The target is a winged helix-turn-helix domain-containing protein from Halegenticoccus, and the sequence used here may be just one domain of it. Its binding site combines an exposed strand with neighboring helices and loops, and the binder is a 74-residue miniprotein. Every structure and outcome below reflects a model's prediction of the interface, and none comes from the bench.

Target sequence: MTRKWDPNGVFDVLADPHVRRILVETRAKRRSVKDLSRICDGSESSIYRRVGVMATHGLLREETKVDREGHHYSVYEPNFETIEVRLNANQLLVTLRQADGSSSTFAEGPESIGGEL

Starting binder sequence: MSEEEEIEIDEEGDYEWRITFKKNGKPALVAEIYLKEEDDGEEVLEMKFYLDESILFLEEAIEAVIKLARRILR

Modelled complex:
């Protein structure tokens, strides 16, 4: 049985190599969009869109900071410790486990995994 | 300079595999895979990643799990 894919599915987000790079770089150090734009060689608007989607899926958490001139800006860090991937006949499941023991599970359809098994 | 990518799948037990991804002869990712049976009798392959440099290879790891699943879950 084929399930419809979720247009905001976590697999689509994680399939983006820039998203995975953002996770690695923000794990090493909390980073702003400006920092990530430079590191990932992408526009600030493109990075801003990605971190927003990542935060919506619980992949990143946001902290507001204040610069020397009093301007507010956001920095980001990962919001999970592990990813568990489970695969059955027609479905790939991703579970994000957080440091506090909570978890979120997302299901993806065949298109996200390159077709039915 | 070319990159050589190699995927090794080692059977660790009846329901357990280890996937090692190598780049230029060096391990880039090591993942453990388990075959489990759900309550309805459906078999599931499960793999766990920790958030570190290995996350960069998540797409390759998922592709490897899918290929393994096509051999085992059928």
């Amino acid at each position: 049985m084929t399930r419809k894919w979720d247009p905001n599915g976590v697999f689509d987000v994680l399939a983006d190599p820039h998203v995975r790079r953002i996770l690695v770089e923000t794990r090493a150090k909390r980073r702003s969009v400006k920092d990530l734009s430079r590191i990932c060689d992408g526009s600030e608007s493109s990075i801003y869109r990605r971190v927003g989607v990542m935060a919506t899926h619980g992949l990143l958490r946001e902290e507001t900071k204040v610069d020397r001139e009093g301007h507010h800006y956001s920095v980001y860090e990962p919001n999970f410790e592990t990813i568990e991937v489970r695969l059955n006949a027609n479905q790939l499941l991703v579970t994000l486990r957080q440091a506090d023991g909570s978890s979120s599970t997302f299901a993806e359809g065949p298109e996200s995994i390159g077709g039915e098994l | 300079m070319s990159e050589e990518e190699e995927i090794e799948i080692d059977e660790e037990g009846d329901y357990e595999w280890r996937i090692t991804f190598k780049k230029n002869g060096k391990p880039a990712l090591v993942a453990e895979i388990y075959l489990k049976e759900e309550d309805d009798g459906e078999e599931v392959l499960e793999m766990k990643f920790y958030l570190d440099e290995s996350i960069l290879f998540l797409e390759e790891a998922i592709e490897a799990v899918i290929k393994l699943a096509r051999r085992i879950l059928r």

At the start, L45, M47 and F49 in the binder's fourth strand form backbone hydrogen bonds with target L87, V85 and I83, respectively. Binder L51, in the following loop, lies against target R27, P78 and F80. The binder's helix then runs across the site from target R20, R21 and V24 to L87, L92 and I113. Each mutant is compared with the baseline, the best design up to that point. Mutations always refer to the binder.

The first mutant modeled is E46->K, L56->E, I66->V and L73->V, and it appears to impair binding. It yields no reliable pose. In the baseline, strand residue E46 rests on target R86, helix residues L56 and I66 cover target R20, R21, V24, L87 and I113, and loop residue L73 meets target N88. Losing nonpolar surface may hurt, but no single mutation can be blamed.

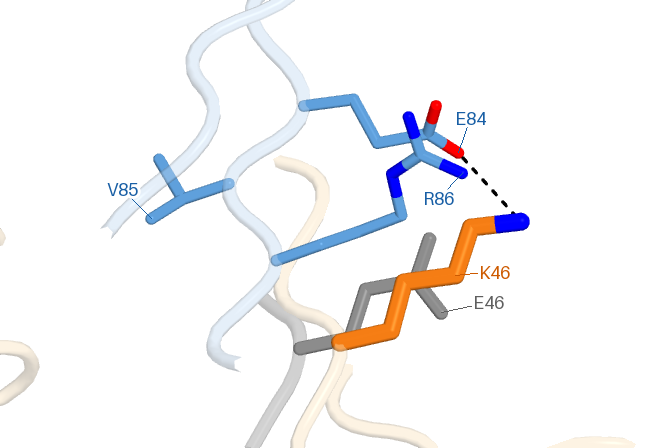
E46->K beside target E84, V85 and R86, with the old side chain gray, the new one orange and the target's residues blue. Throughout, dashed lines are the polar contacts of just the one model drawn; some don't hold up in repeat predictions, and the text doesn't count them.

Grafting E11->R and E59->V onto the baseline is predicted to improve its grip greatly. Position 11, in the first strand, has no lasting target contact either way. In the helix, E59 gives up a salt bridge with target R20, and valine packs against target A15 instead. Binder I55 and L58 now lean on R20 and M47 on target V85, although L51 loses its backbone hydrogen bonds. Nonpolar packing plausibly suits this patch better than the ion pair, but the mutations are not tested apart. Both are carried forward.

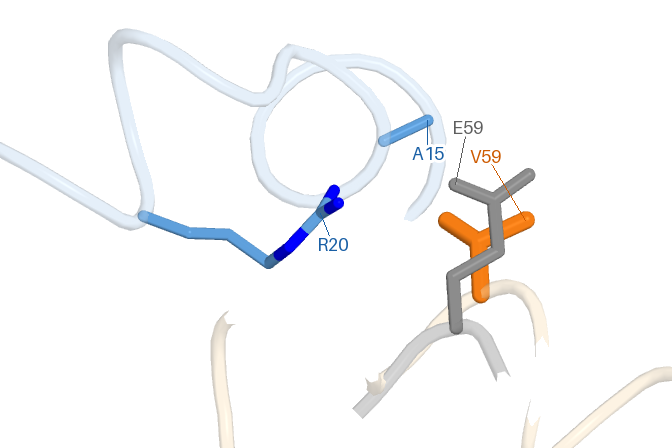
E59->V with target A15 and R20.

With V65->L, the binder is predicted to hold the target more tightly. Valine at this helix position only grazes target L87, whereas leucine packs against it. The longer side chain probably closes a gap between two nonpolar surfaces. L65 joins the baseline.

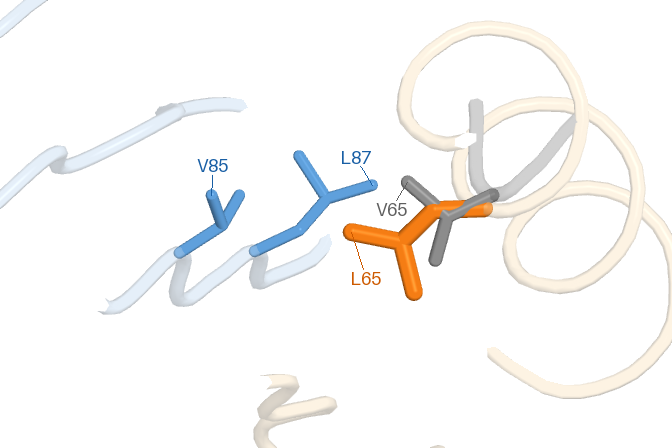
V65->L with target V85 and L87.

Modeled next are E43->K, Y50->E, I55->L and A69->G, which appear to enhance binding. Strand position 43 brushes target L87 and N88 before and after. In the helix, L55 keeps isoleucine's backbone hydrogen bond to target R20 and its packing on R20, L23 and V24. Loop position 50 and helix position 69 mostly withdraw from target T82 and L87, respectively, while binder L45 gains packing on L87 and I62 on target L92. These shifts do not reveal which mutation helps. All four are kept.

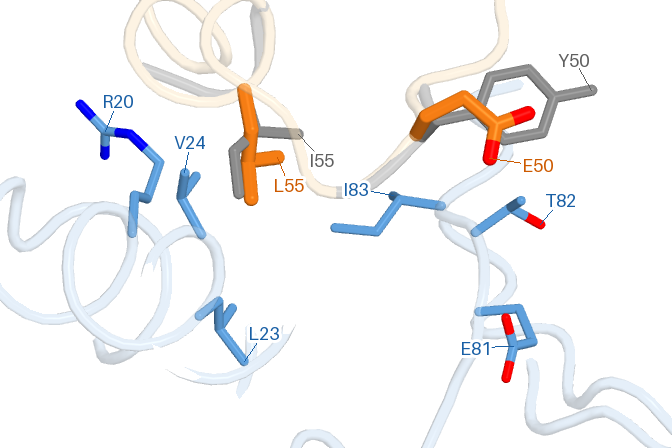
I55->L and Y50->E with target R20, L23, V24, E81, T82 and I83.

Adding L51->V, L55->I, L56->R and E63->L to the baseline is expected to loosen its grip severely. The model cannot place this mutant with confidence. Isoleucine has already served at helix position 55, and E63, further along, has no regular target contact. Suspicion therefore falls on shortening loop residue L51, which spans target R27, P78, F80, E81 and I83, and on putting arginine at helix position 56, beside the positive target residues R20 and R21.

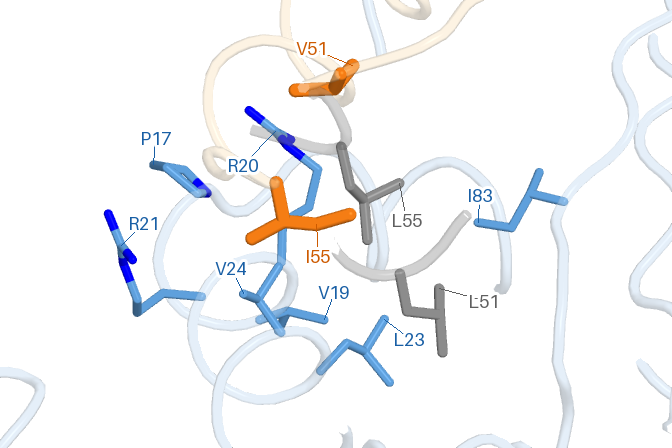
L51->V and L55->I, laid onto the baseline's pose, with target P17, V19, R20, R21, L23, V24 and I83.

As for E12->V, predicted binding is about that of the baseline. Neither side chain at this first-strand position engages the target, and the loss of binder L45's packing on target L87 has little apparent cost. The baseline stands.

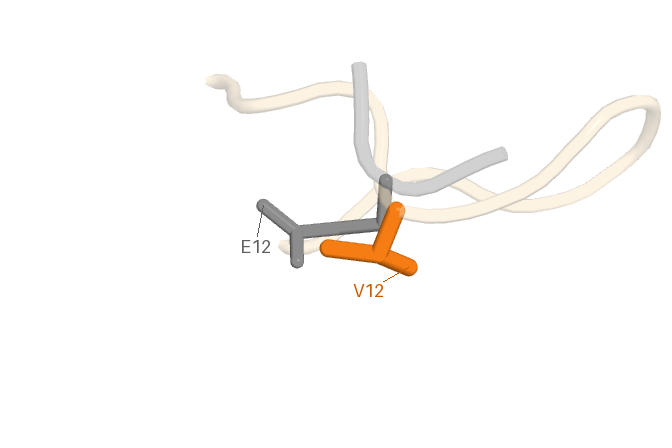
E12->V, with no target residue near enough to draw.

Here the model is given E5->Y and S54->R, and binding appears unaffected. Position 5 is in an early loop and position 54 is in the helix. Neither holds a target contact before or after, so the new ring and charge presumably find no partner. Neither is kept.

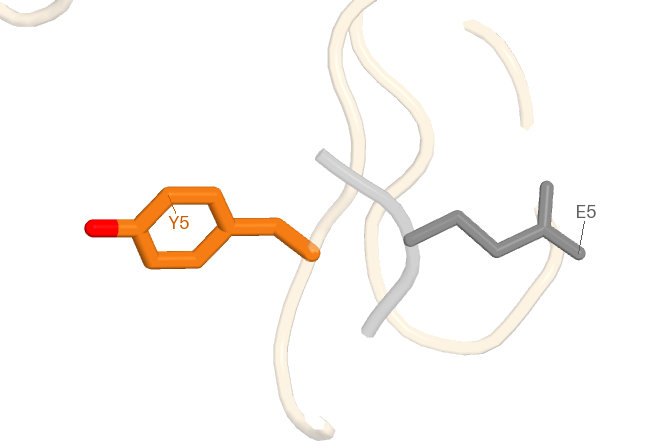
E5->Y, with no target residue in drawing range.

Introducing E46->Q and L58->Y is predicted to weaken the grip sharply. Strand residue E46 packs on target E84 and R86, but glutamine only skims V85 and R86. In the helix, tyrosine loses leucine's contact with target R20. Binder M47 and F49 also come off target V85, and L51 off I83. Removing the like-charge pairing with E84 evidently does not make up for the lost packing, and the pair is dropped.

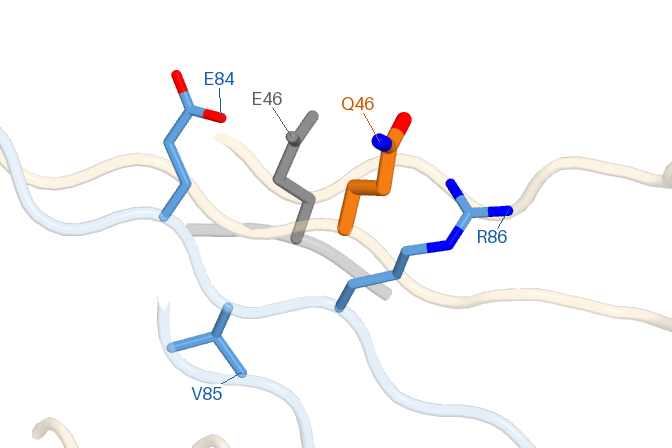
E46->Q with target E84, V85 and R86.

Carrying E4->D, the binder is computed to bind much as the baseline does. This loop position makes no sustained target contact with either acid, which likely explains why length matters little. E4 stays.

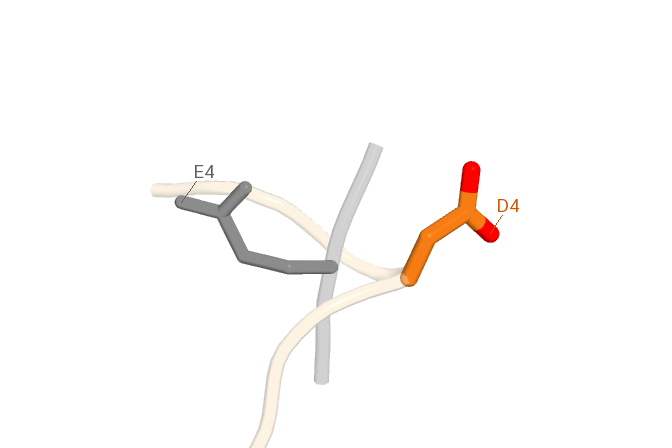
E4->D, with no target residue close enough to show.

The mutations modeled in this case are L58->Q and L65->I, and they appear to impair binding badly. The two helix positions lose their packing on target R20 and L87, respectively, and the pose shifts. A new salt bridge from binder E46 to target R86 brings no rescue. Isoleucine, like the earlier valine, branches close to the backbone and may lack leucine's reach at 65, though Q58 could equally be responsible. Both leucines stay.

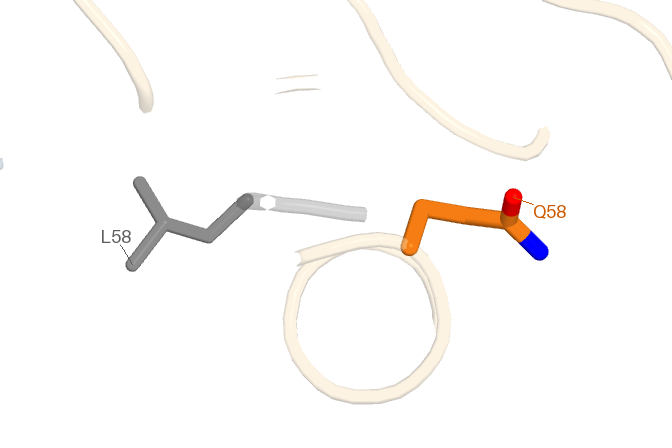
L58->Q, with the old binder laid onto the new pose and no target residue near enough to draw.

Placing E46->D on the baseline is predicted to loosen its grip. Aspartate at this strand position still packs on target E84 and R86 and still sits near the negative charge of E84. Farther off, binder I62 loses target L92. The local contacts do not explain the decline, and glutamate is retained.

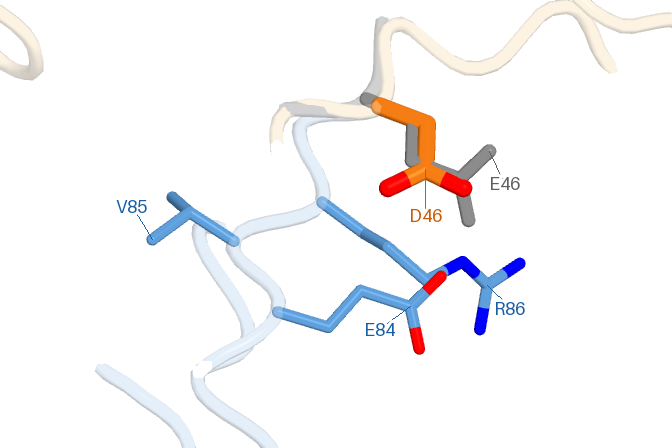
E46->D with target E84, V85 and R86.

For V30->F and I33->V, the prediction is binding on a par with the baseline. Both lie in the third strand and form no persistent target contact, before or after. Binder I62 picks up target V85, and binder E38 loses its salt bridge with target R86, with no net effect. Neither mutation is adopted.

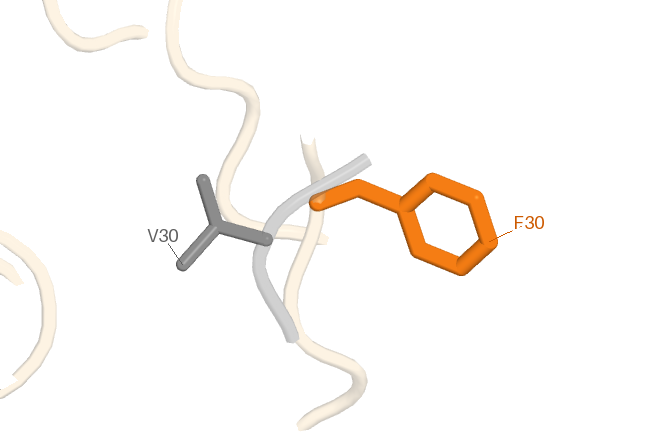
V30->F, with no target residue close enough to appear.

F49->Y is modeled on its own, and it appears to impair binding severely. No dependable pose emerges. In the baseline, this strand residue pairs its backbone with target I83 and lays its ring on V85. Tyrosine adds only a hydroxyl, so the likely problem is a polar group forced into a snug nonpolar space. F49 stays.

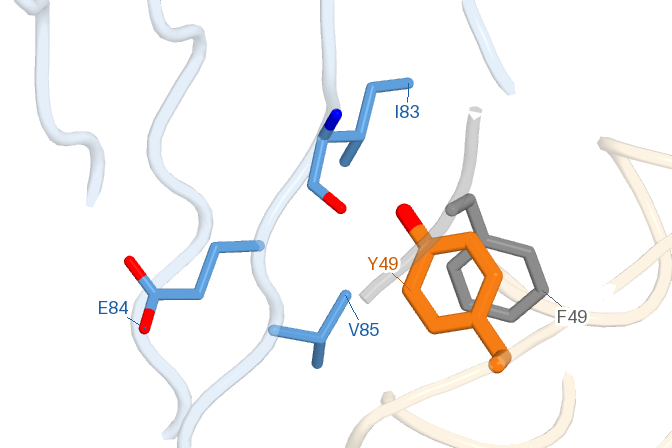
F49->Y, laid onto the baseline's pose, with target I83, E84 and V85.

Grafting on L45->E, M47->W, D52->W and L73->S is expected to cost much of the grip. The model settles on no convincing complex. Strand residues L45 and M47 normally pair with and pack on target L87 and V85, so a charge and a bulky ring there could disrupt the joined strands. Of the loop residues, D52 grazes target V24, and L73 covers L87 and N88. The individual effects cannot be separated, and none is kept.

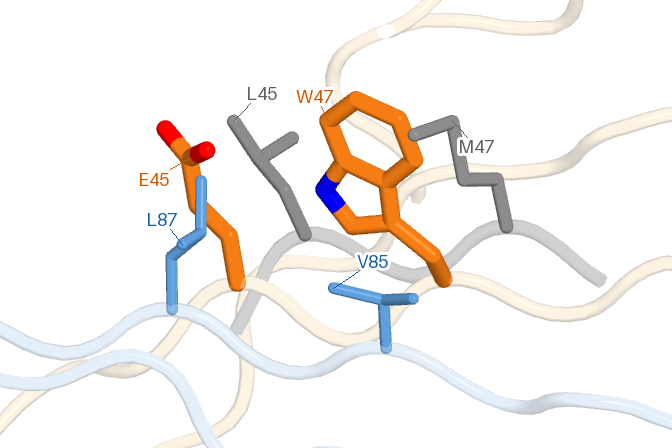
M47->W and L45->E with target V85 and L87.

With E38->Q, E46->I, L51->K and L55->H, predicted binding is far looser. In the strands, Q38 loses the salt bridge with target R86, while I46 still packs on E84 and R86. Loop residue K51 trades leucine's broad packing for a salt bridge with target E81. Helix residue H55 leaves target R20, L23 and V24 for F80 and I83, and binder E53 loses its salt bridge with target R21. One new ion pair seems poor compensation, and the baseline holds.

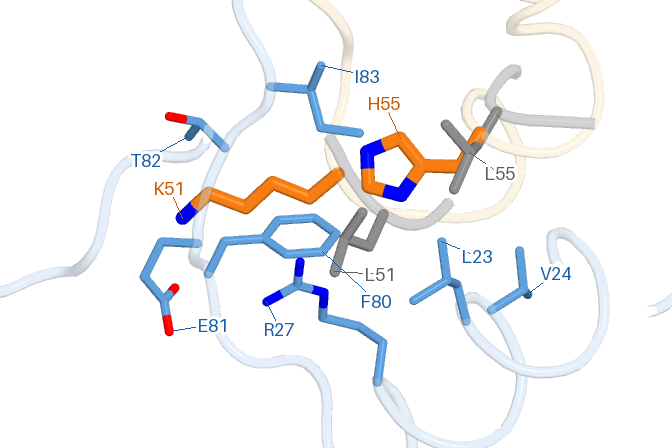
L55->H and L51->K with target L23, V24, R27, F80, E81, T82 and I83.

The model now takes L55->D and V59->D, which appear to damage binding heavily. The binder's placement becomes uncertain. These helix positions ordinarily cover target R20, L23, V24 and A15. Even with a positive arginine nearby, burying two carboxylates against largely nonpolar surface is probably costly. Both are discarded.

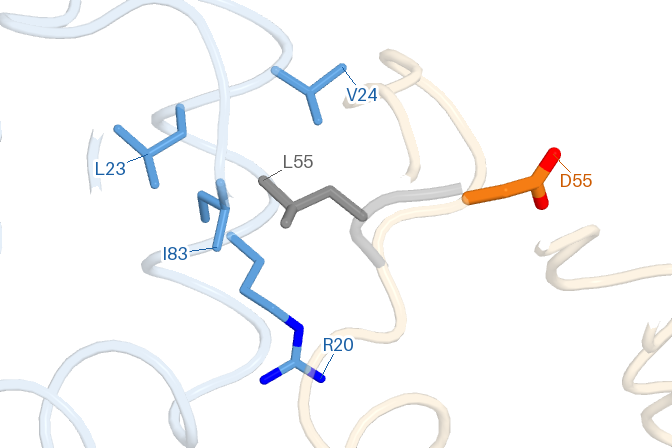
L55->D, laid onto the baseline's pose, with target R20, L23, V24 and I83.

Putting K48->V, L51->W, E53->A and E63->K into the baseline is predicted to slacken its grip greatly. In the loop, W51 reaches target L23 and V24 and hydrogen-bonds to the backbone of F80 and E81, but leaves I83. Strand residue V48 packs on target E84, which lysine only brushed. In the helix, A53 gives up the salt bridge with target R21, position 63 stays clear, and L55 stops packing on target R20. Added contacts need not mean a better fit, and this mutant is set aside.

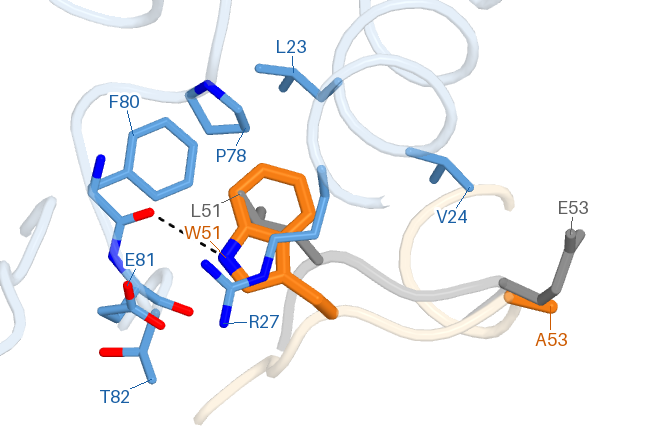
L51->W and E53->A with target L23, V24, R27, P78, F80, E81 and T82.

In the case of D52->E, the binder is computed to bind far more loosely. This loop residue goes from grazing target V24 to grazing R27. Binder E53 loses its salt bridge with target R21, although E46 gains one with R86 and L51 regains its backbone hydrogen bonds. Aspartate just before a helix often caps it, so glutamate may unsettle this junction, but the contacts alone do not account for so large a drop. D52 stays.

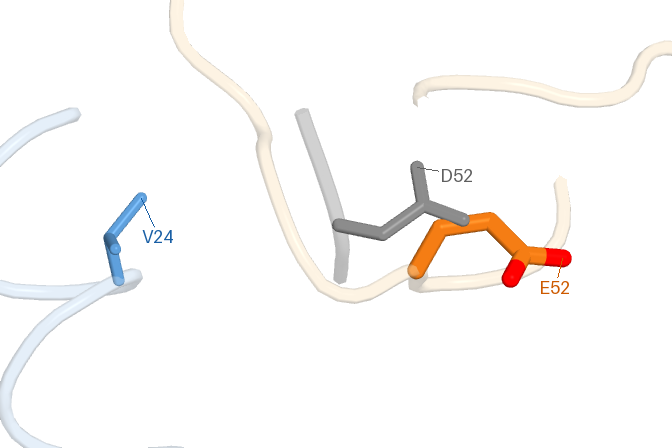
D52->E with target V24.

Modeled alone, E5->Y appears to leave binding unchanged. The loop position again has no stable target contact. Binder E38's salt bridge with target R86 disappears without evident penalty, suggesting that it is dispensable. The mutation is not kept.

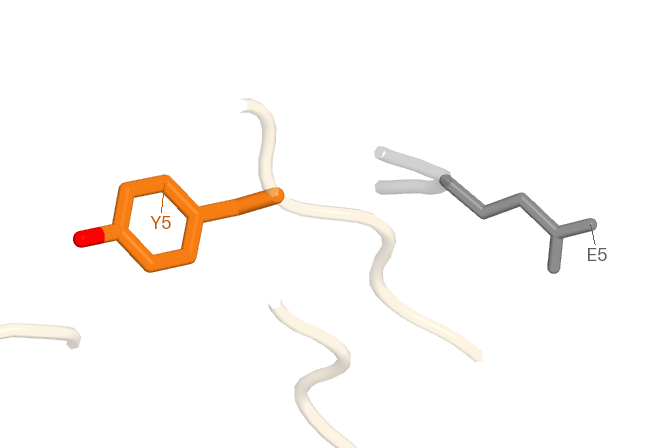
E5->Y, with the old binder laid onto the new pose and no target residue within drawing range.

The best design overall is the baseline reached with the fourth mutant, carrying E11->R, E43->K, Y50->E, I55->L, E59->V, V65->L and A69->G. Its modeled interface is confident, and it is predicted to bind far better than the start.

Final binder sequence: MSEEEEIEIDREGDYEWRITFKKNGKPALVAEIYLKEEDDGEKVLEMKFELDESLLFLVEAIEALIKLGRRILR

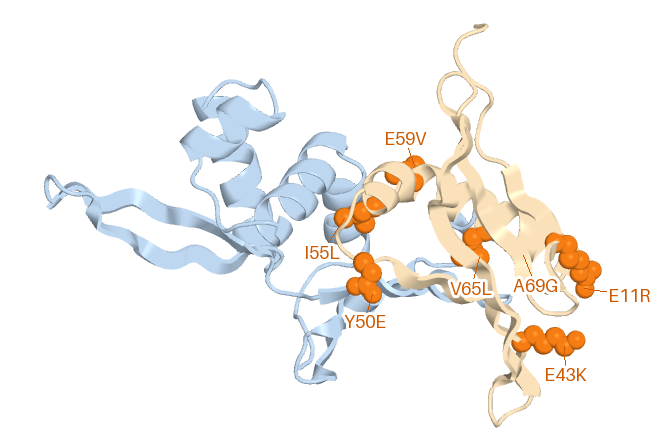
The whole final complex, with the target pale blue, the binder pale orange and side chains that differ from the start as orange spheres.

For this target, the predictions favor a strand that pairs with target I83, V85 and L87 and covers V85 and L87 with nonpolar side chains, here binder L45, M47 and F49. They favor leucine at binder 51, against target R27, P78, F80 and I83. The helix does best with an aliphatic face: L55, L56 and L58 around target R20, V59 on A15, I62 on L92, L65 on L87 and I66 on I113. Among the binder's acidic residues, the predictions prefer glutamate at 46 and aspartate at 52, and mutants that lose the salt bridge from E53 to target R21 fare poorly.

The predictions argue against a hydroxyl on binder F49 and, on evidence from combined mutants only, against charged, polar or bulky replacements at 45, 47, 51, 55, 56, 58 and 59. Substitutions tried away from the interface, at binder 4, 5, 12, 30, 33 and 54, make little predicted difference.